# Meeting an arginine-rich strand: a minibinder for (2E)-enoyl-[ACP] glycyltransferase

This site sets two chemical problems side by side. One stretch of the target displays arginines and lysines, whose positive charges call for negative partners. Close by lie leucine, valine, isoleucine and alanine side chains, which offer nothing to a charge and are best covered by other nonpolar groups. A binder has to serve both without putting the wrong chemistry in either place.

The target is (2E)-enoyl-[ACP] glycyltransferase from Planctomycetia, and the binder is a minibinder of 64 residues. Every structure and every effect on binding described here is computed, read from a prediction model's scoring of the modelled interface, and none is measured.

Target sequence: MNITTAAEQSNRTNQLQHRIEVDDAFLDQVLTPYRHHCRYLNSVQIGFEGEGTPTWDKMVSRGKFAIGESCYIDDTGHFNAVEFNICYNQLAYVHLAVCVREGLMPALSDYTLKSYFQKQLSNYLIASIHSHYHSELNPRDFSGEVRVLSARSRPRLSVLKTACRFHDGRSGRSDGEVKLVVLSAQ

Starting binder sequence: MSLSPGVLSPEQLPEDAVPFEADGERHFRYYDADGNLVAILEAIDEPDEEPFYVIVRVIPPDEQ

The two are predicted to dock like this:
């Protein structure tokens, strides 16, 4: 039985509103920690699903990706688990950077962009990642989405449950669920 | 030697880590082999999932 999921429903209603600009300079700044040949994310469009007030739980980041060659192994022509992780991380860093820049997420309210860029490697941790490779995806030209499904805050950290999808506009498709821990900026 | 920030599974929690409570959440003090406090960990208890542990503070060697 093929049951309609929340992600599939989002795709069917996926006219994004209240778009936020992510220009090339900002993207380059977020991706500074990545070596040039490992920067797979080329552009990002951000918006909000649904009607009403644009809130962080409606926010969607859509990225365009191209993997010219693998950064760690001879080119196989495939989108693999390592590349899934790299692409998720790059788009998620942009998503969260915009949340900080625009003041959209209470769980990140103790961050400024300055502290975000100082601490994006040390304070943003993956607690778990589950990935699903439904069909072979063209690594030379594909798209991805990231969203934060929930955020729970404590004095010293927040736990973010996130989701992602990658697709090449044809039959290629992968998705995942990633739990992040974000340490306090203090 | 410094302890890198990270996330630990239940199997990775040192048996000799010393429990305490702060802010209503379970915590642990982690010591090196010489008995120096090196890190504070916070337990994350999730409904219907295994708990995990987060290093929320690293103690520099010169702050003993």
């Amino acid at each position: 039985m093929n049951i309609t999921t929340a992600a599939e429903q989002s795709n069917r209603t996926n006219q994004l509103q209240h778009r936020i600009e992510v220009d090339d300079a900002f993207l380059d700044q977020v991706l500074t920690p990545y070596r040039h040949h490992c920067r797979y994310l080329n552009s990002v469009q951000i918006g909000f699903e649904g009607e009403g007030t644009p809130t962080w739980d409606k926010m969607v980041s859509r990225g365009k990706f191209a993997i010219g060659e693998s950064c760690y192994i001879d080119d196989t022509g495939h989108f693999n688990a390592v590349e899934f992780n790299i692409c998720y991380n790059q788009l998620a860093y942009v998503h969260l950077a915009v949340c900080v820049r625009e003041g959209l997420m209470p769980a990140l309210s103790d961050y400024t962009l300055k502290s975000y860029f100082q601490k994006q490697l040390s304070n943003y941790l993956i607690a778990s990642i589950h990935s699903h490779y439904h069909s072979e995806l063209n690594p030379r030209d594909f798209s991805g989405e990231v969203r934060v499904l929930s955020a729970r805050s404590r004095p010293r950290l927040s736990v973010l449950k996130t989701a992602c999808r990658f697709h090449d506009g044809r039959s290629g498709r992968s998705d995942g669920e990633v739990k992040l821990v974000v340490l306090s900026a203090q | 030697m410094s302890l890198s920030p990270g996330v630990l599974s239940p199997e990775q929690l040192p048996e000799d880590a010393v429990p305490f409570e702060a802010d209503g959440e379970r915590h642990f003090r982690y010591y090196d082999a010489d008995g120096n406090l090196v890190a504070i960990l916070e337990a994350i208890d999730e409904p219907d999932e295994e708990p995990f542990y987060v290093i929320v503070r690293v103690i520099p060697p010169d702050e003993q």

In the starting model, the binder's acidic residues face the target's charged ones: Asp23 pairs with Arg156, Glu25 and Glu42 with Arg154, Glu46 with Arg152, and Glu49 with Lys179. Its nonpolar residues cover the rest. Val7 rests on the target's Leu125 and Ala127, Ile44 on Arg154 and Leu157, Phe52 on Ala127, Lys179 and Val181, and Val54 on Leu157 and Val181.

## The arginine edge

Under Asp45Ala and Pro47Ser, the interface with the target is predicted to become weaker, so the starting design stays the best so far. Asp45, at the end of the binder's third strand, only grazes the target's Arg154, and Ala45 does the same. Residue 47, in the next loop, has no steady partner before or after. Elsewhere the model even gains contacts, including a salt bridge from Glu49 to Lys161. The contacts therefore don't account for the drop, though losing a negative charge near an arginine may contribute.

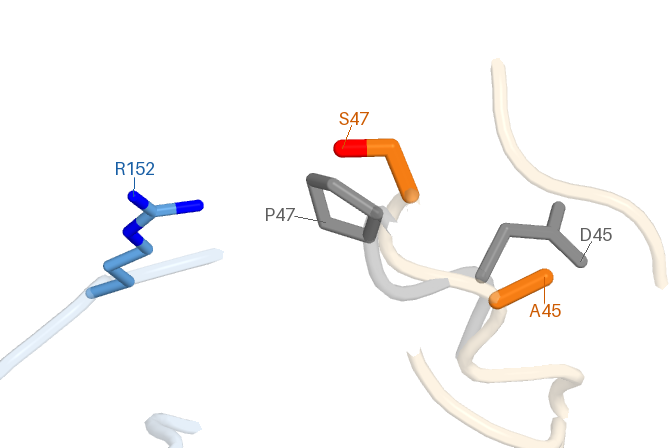
Asp45Ala and Pro47Ser in close-up, with the old side chains in gray, the new ones in orange and the target's Arg152 in blue. Here and below, any dashes link polar atoms that lie close in one sampled model; the text goes by what most predictions agree on, which may be fewer bonds.

Binding of the target by this binder after His27Asp and Glu46Tyr is predicted to deteriorate greatly, and the mutant is dropped. His27, on the second strand, lightly meets the target's Arg156. Glu46, in the loop after the third strand, forms a salt bridge with Arg152. In the mutant, neither new residue is placed reliably against the target. Tyrosine has no negative charge to offer Arg152, which probably hurts, but the two replacements are not separated.

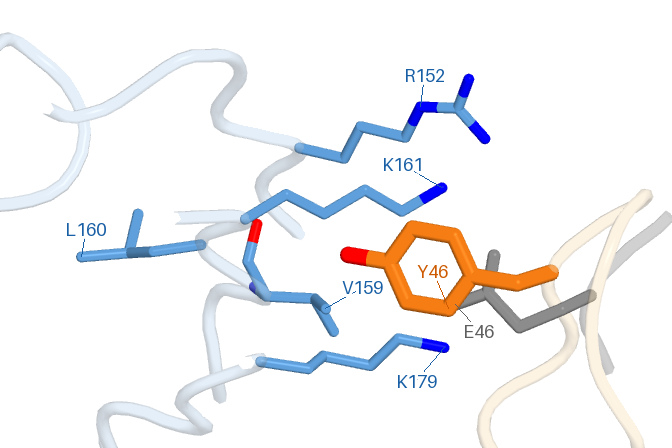
Glu46Tyr laid onto the earlier design's pose, with the target's Arg152, Val159, Leu160, Lys161 and Lys179.

Predicted binding after Ala22Glu and His27Leu is better than that of the best design so far, and both replacements are carried forward. Ala22, on the first strand, and His27 each make only slight contact with the target's Arg156. Glu22 now lies against that arginine and forms a salt bridge with it, while Leu27 rests on it too. Glu42 also reaches Arg156, and Glu49 adds Lys161, although Glu25 no longer lies against Arg154. A likely reason for the gain is the new negative charge beside Arg156, with Leu27 perhaps covering the nonpolar part of the same side chain.

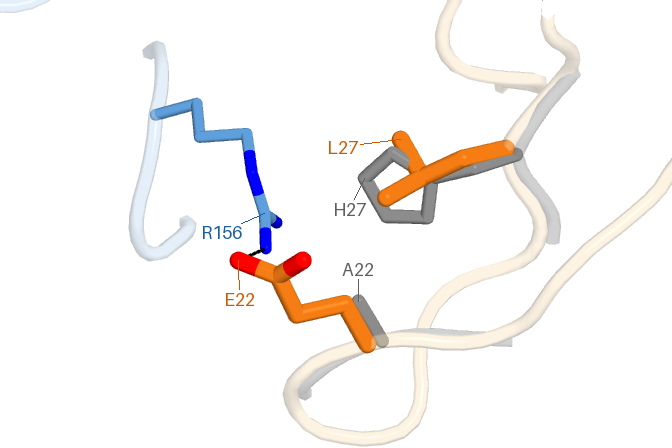
Ala22Glu and His27Leu in close-up, beside the target's Arg156.

With Glu42Lys and Glu46Lys, the binder is predicted to hold the target far more loosely, and the best design so far is unchanged. Glu42, on the third strand, has salt bridges to the target's Arg154 and Arg156; Glu46 has them to Arg152 and Arg154. In the mutant, neither lysine gets a dependable position at the interface. The plain inference is repulsion: two positive side chains now face a group of arginines. How much each one contributes is not resolved.

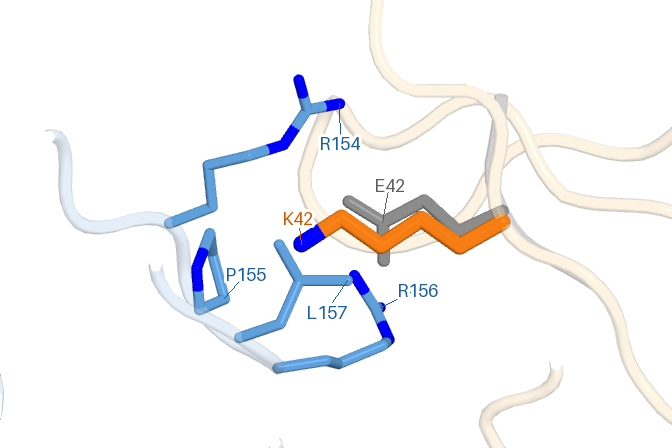
Glu42Lys laid onto the earlier design's pose, with the target's Arg154, Pro155, Arg156 and Leu157.

## The third strand, the acidic loops and Phe52

Under Ile44His and Glu49Val, the interface with the target is predicted to become much weaker, and the mutant is not kept. Ile44, on the third strand, covers the target's Arg154 and Leu157. Glu49, in the loop that follows, pairs with Lys161 and Lys179. Neither contact survives in a pose that can be trusted. The chemistry is mismatched at both places, with a polar ring replacing a nonpolar side chain and an uncharged one replacing the lysines' partner, so either change could be responsible.

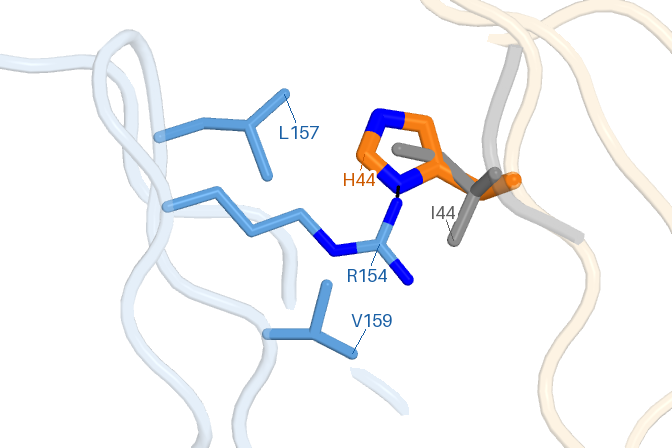
Ile44His in close-up, with the target's Arg154, Leu157 and Val159.

Binding of the target by this binder after Asp23His and Phe52Pro is predicted to deteriorate greatly, and the best design so far stands. Asp23, in a loop, touches the target's Pro155 and pairs with Arg156. Phe52, on the fourth strand, covers Ala127, Lys179 and Val181. Both new residues lose these contacts as the binder shifts on the target. Leu27 leaves Arg156 and Val54 leaves Leu157 and Val181, while Pro5 finds Leu183. The loss of a charge partner and of a large aromatic surface both fit the result, and the pair cannot be untangled.

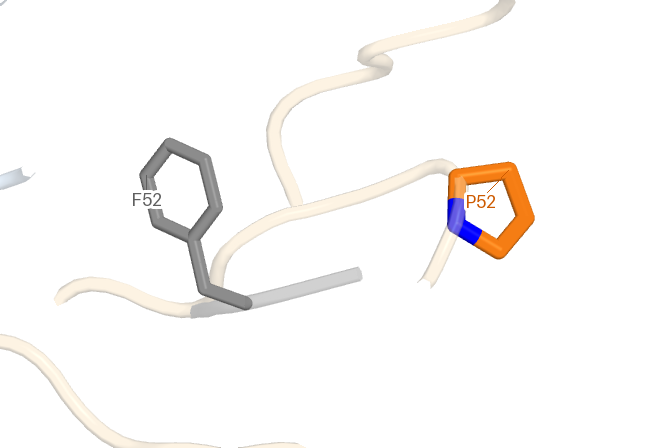
Phe52Pro in close-up, with the old binder laid onto the new pose and no target residue close enough to be drawn.

Predicted binding after Asp23Gln and Glu42Gln is worse than that of the best design so far, and the mutant is set aside. Gln23 still touches the target's Pro155 but no longer has the salt bridge to Arg156. Gln42 lies loosely near Arg154, Arg156 and Leu157, where Glu42 had paired with both arginines. The backbone hydrogen bond from Ala43 to Arg154 disappears as well. Glutamine is close to these acids in character but carries no charge, which suggests that the charge itself matters at one or both positions.

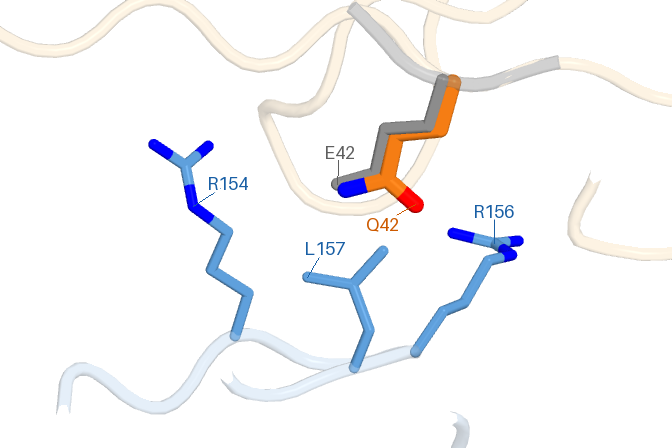
Glu42Gln in close-up, with the target's Arg154, Arg156 and Leu157.

## The N-terminal loop

With Leu3Lys and Val7Ile, the binder is predicted to hold the target more tightly, and this mutant becomes the best design so far. Leu3 has no steady partner, and Lys3 only skims the target's Ile126 and Ala127. Val7 rests on Leu125 and Ala127; Ile7 keeps both and adds Val181. Glu25 also settles against Arg154 again. The slightly larger nonpolar side chain at position 7 is a reasonable explanation, but Lys3 arrives with it and may share in the gain.

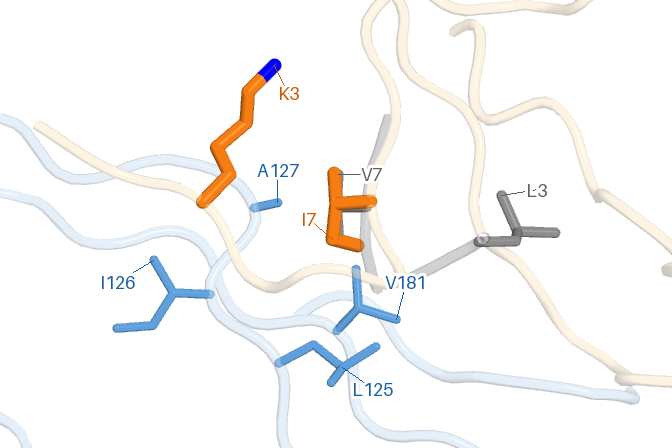
Val7Ile and Leu3Lys in close-up, with the target's Leu125, Ile126, Ala127 and Val181.

## Back along the third strand

Under Leu41Val and Ala43Val, the interface with the target is predicted to become weaker, and neither replacement is carried forward. Residue 41 touches nothing on the target in either version. Residue 43 keeps its backbone hydrogen bond to the target's Arg154. Around them, Glu22 now lies against Arg156, and Glu25 trades its contact with Arg154 for one with Pro155. These small exchanges don't clearly explain the result.

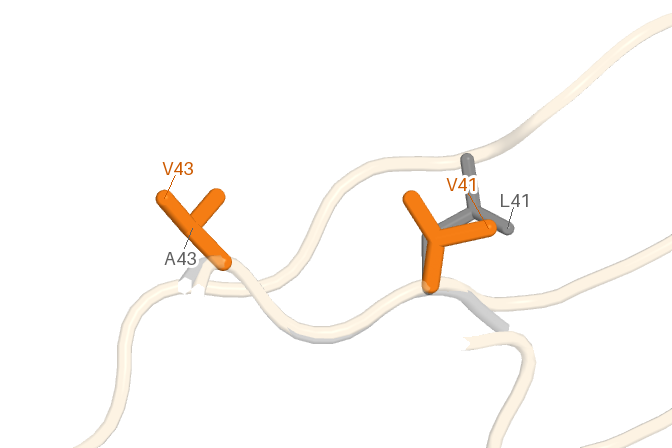
Ala43Val and Leu41Val in close-up, with no target residue close enough to be drawn.

Binding of the target by this binder after Ile44Leu and Glu50Pro is predicted to deteriorate greatly, and the best design so far is retained. Leu44 keeps the contacts with the target's Arg154 and Leu157 and even adds Val159. Residue 50, in the loop before the fourth strand, has no steady contact as glutamate or as proline. On contacts alone this mutant should not suffer, so the cause remains open.

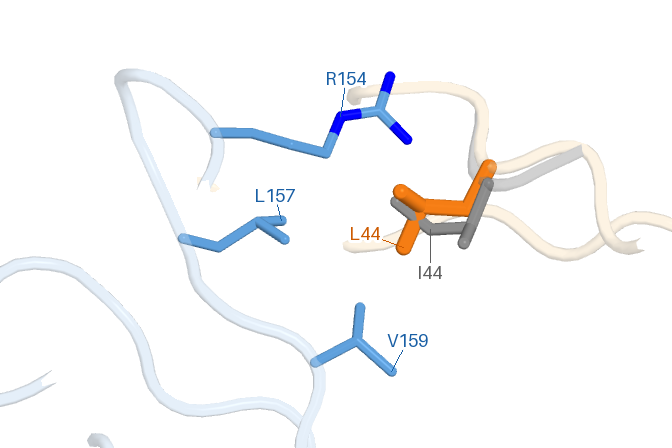
Ile44Leu in close-up, from the mutant that also carries Glu50Pro, with the target's Arg154, Leu157 and Val159.

Predicted binding after Ile44Leu and Ile59Val is worse than that of the best design so far, and the mutant is discarded. Leu44 again rests on the target's Arg154 and Leu157, this time without reaching Val159. Residue 59, near the end of the fourth strand, meets no target residue in either form. Glu25 loses its contact with Arg154, though that seems a modest change. Leucine at 44 is common to this mutant and the previous one, which invites suspicion, but neither tests it alone.

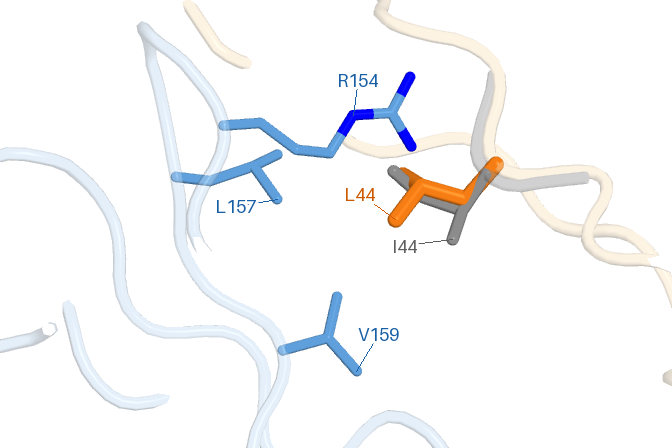
Ile44Leu in close-up, from the mutant that also carries Ile59Val, with the target's Arg154, Leu157 and Val159.

With Ser4Asn and Ile44Val, the binder is predicted to hold the target about as well as the best design so far, which is left in place. Ser4, in the N-terminal loop, touches the target's Leu125, and its side chain hydrogen-bonds to the backbone of Ile126; Asn4 has no steady contact. Val44 keeps Leu157 but gives up Arg154. In return, Glu42 touches Leu157 and Glu46 pairs with Lys179, while Glu49 lets go of Lys161. Gains and losses may roughly cancel, with the smaller Val44 still supplying a nonpolar surface.

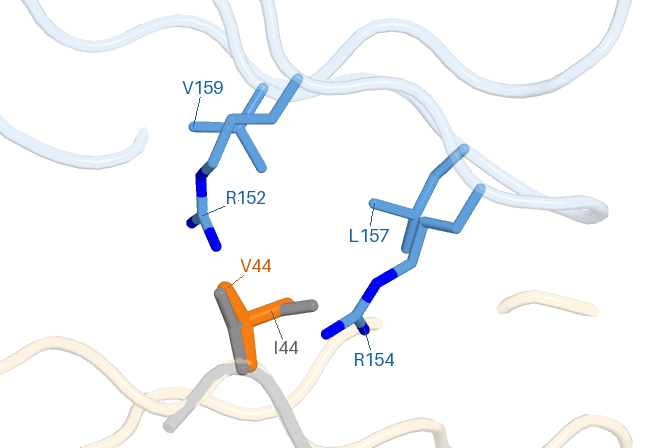
Ile44Val in close-up, with the target's Arg152, Arg154, Leu157 and Val159.

## Both ends of the site

Under Ile7Tyr and Glu46Trp, the interface with the target is predicted to become much weaker, and the mutant is rejected. Tyr7 touches the target's Ala127 and its side chain hydrogen-bonds to the backbone there, but Leu125 and Val181 are no longer covered. Trp46 lies against Arg152 and Val159, while the salt bridges from Glu46 to Arg152 and Arg154 are gone. New contacts at both positions evidently don't make up for what is lost. At 46, the missing negative charge is a likely part of the reason.

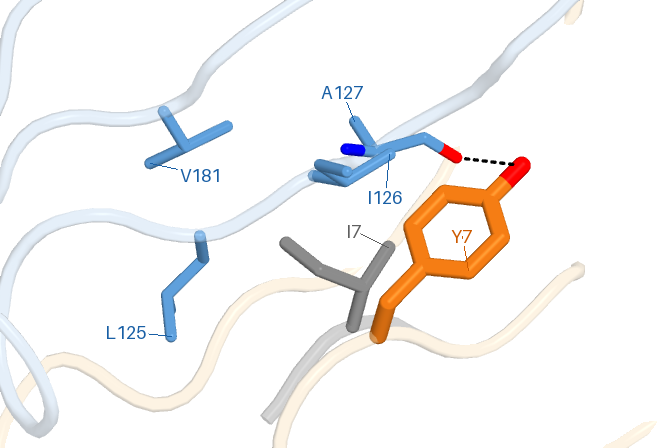
Ile7Tyr in close-up, with the target's Leu125, Ile126, Ala127 and Val181.

Binding of the target by this binder after Lys3Ile and Glu25Tyr is predicted to remain comparable, and the best design so far does not change. Ile3 loses the light touch that Lys3 has on the target's Ile126 and Ala127. Glu25, on the second strand, lies against Arg154 and forms a salt bridge with it; Tyr25 gives up the salt bridge but rests on both Arg154 and Pro155. The broad aromatic ring may compensate for the missing charge here.

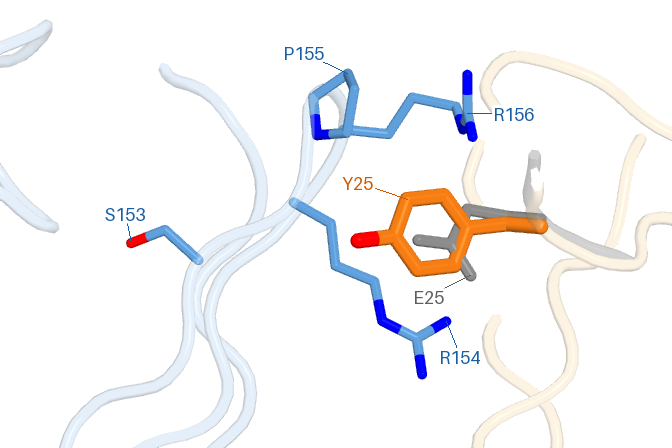
Glu25Tyr in close-up, with the target's Ser153, Arg154, Pro155 and Arg156.

Predicted binding after Ser9Thr and Gln12Glu is better than that of the best design so far, and both replacements are kept. Residues 9 and 12 sit in the long N-terminal loop, and neither has a steady contact with the target before or after. The contacts offer no explanation, and the gain cannot be assigned to either residue.

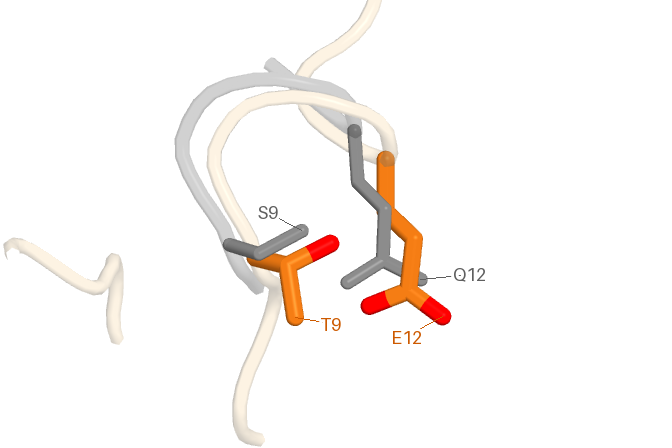
Ser9Thr and Gln12Glu in close-up, with no target residue close enough to be drawn.

With Ser2Ala and Phe52Gln, the binder is predicted to hold the target about as well as the best design so far, which keeps its place. Residue 2 makes only passing contact, mostly near the target's Ile126 and Ile129, in both forms. Gln52 gives up the surface that Phe52 lays on Ala127, Lys179 and Val181, but its side chain hydrogen-bonds to Lys179 and to the backbone of Ala127. Ile44 moves from Arg154 to Val159 and Val181, and Glu46 loses its salt bridge to Arg154. The new hydrogen bonds may offset the lost nonpolar contact.

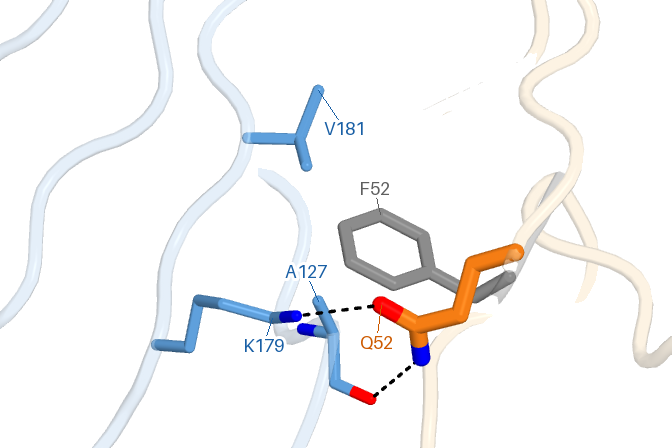
Phe52Gln in close-up, with the target's Ala127, Lys179 and Val181.

Under Lys3Met and Ile7Leu, the interface with the target is predicted to become much weaker, and the mutant is not adopted. Leu7 still reaches the target's Leu125, Ala127 and Val181, as Ile7 does, while Met3 finds no steady partner. Next to them, Ser4 loses its contact with Leu125 and its backbone-to-backbone hydrogen bond with Ile126. That disturbance fits a weaker interface, but which replacement brings it about is unclear.

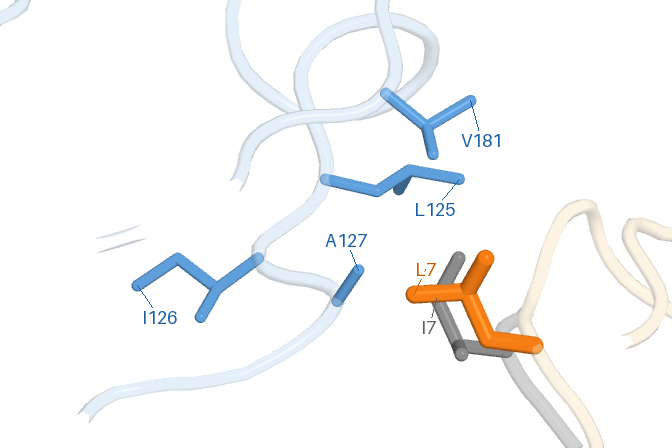
Ile7Leu in close-up, with the target's Leu125, Ile126, Ala127 and Val181.

## The whole interface

The overall best is the mutant that added Ser9Thr and Gln12Glu to Ala22Glu, His27Leu, Leu3Lys and Val7Ile. Its predicted binding is far better than that of the starting design, and its modelled interface is confident.

Final binder sequence: MSKSPGILTPEELPEDAVPFEEDGERLFRYYDADGNLVAILEAIDEPDEEPFYVIVRVIPPDEQ

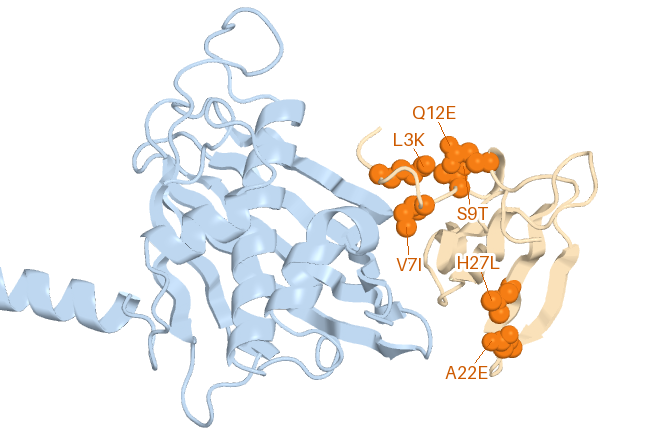
The whole final complex, with the target in pale blue, the binder in pale orange and the side chains that differ from the start as orange spheres.

## What this target wants from a binder

The predictions favor negative charge opposite the target's arginines and lysines. Binder positions 22, 23, 42, 46 and 49 carry most of it. Glutamate at 22 arrives in a gain shared with Leu27. Lysine or glutamine at 42, histidine or glutamine at 23, valine at 49, and tyrosine, lysine or tryptophan at 46 all appear in weaker mutants, though always with a second replacement. Position 25 is more tolerant, since tyrosine there appears in a mutant that holds level.

The nonpolar part of the site favors side chains of the right shape as well as the right character. At 7, isoleucine looks best, while tyrosine and leucine both appear in much weaker mutants. At 44, isoleucine or valine seems safer than leucine, and histidine is a poor prospect. At 52, phenylalanine serves well and glutamine may stand in for it, but proline is best avoided.

Contacts alone are an incomplete guide. Leucine at 44 keeps its neighbors in mutants that weaken, and replacements at 9 and 12 accompany a gain without touching the target. Because the replacements came in pairs, testing them singly would be the most useful next step, and only experiment can show whether any of these designs binds.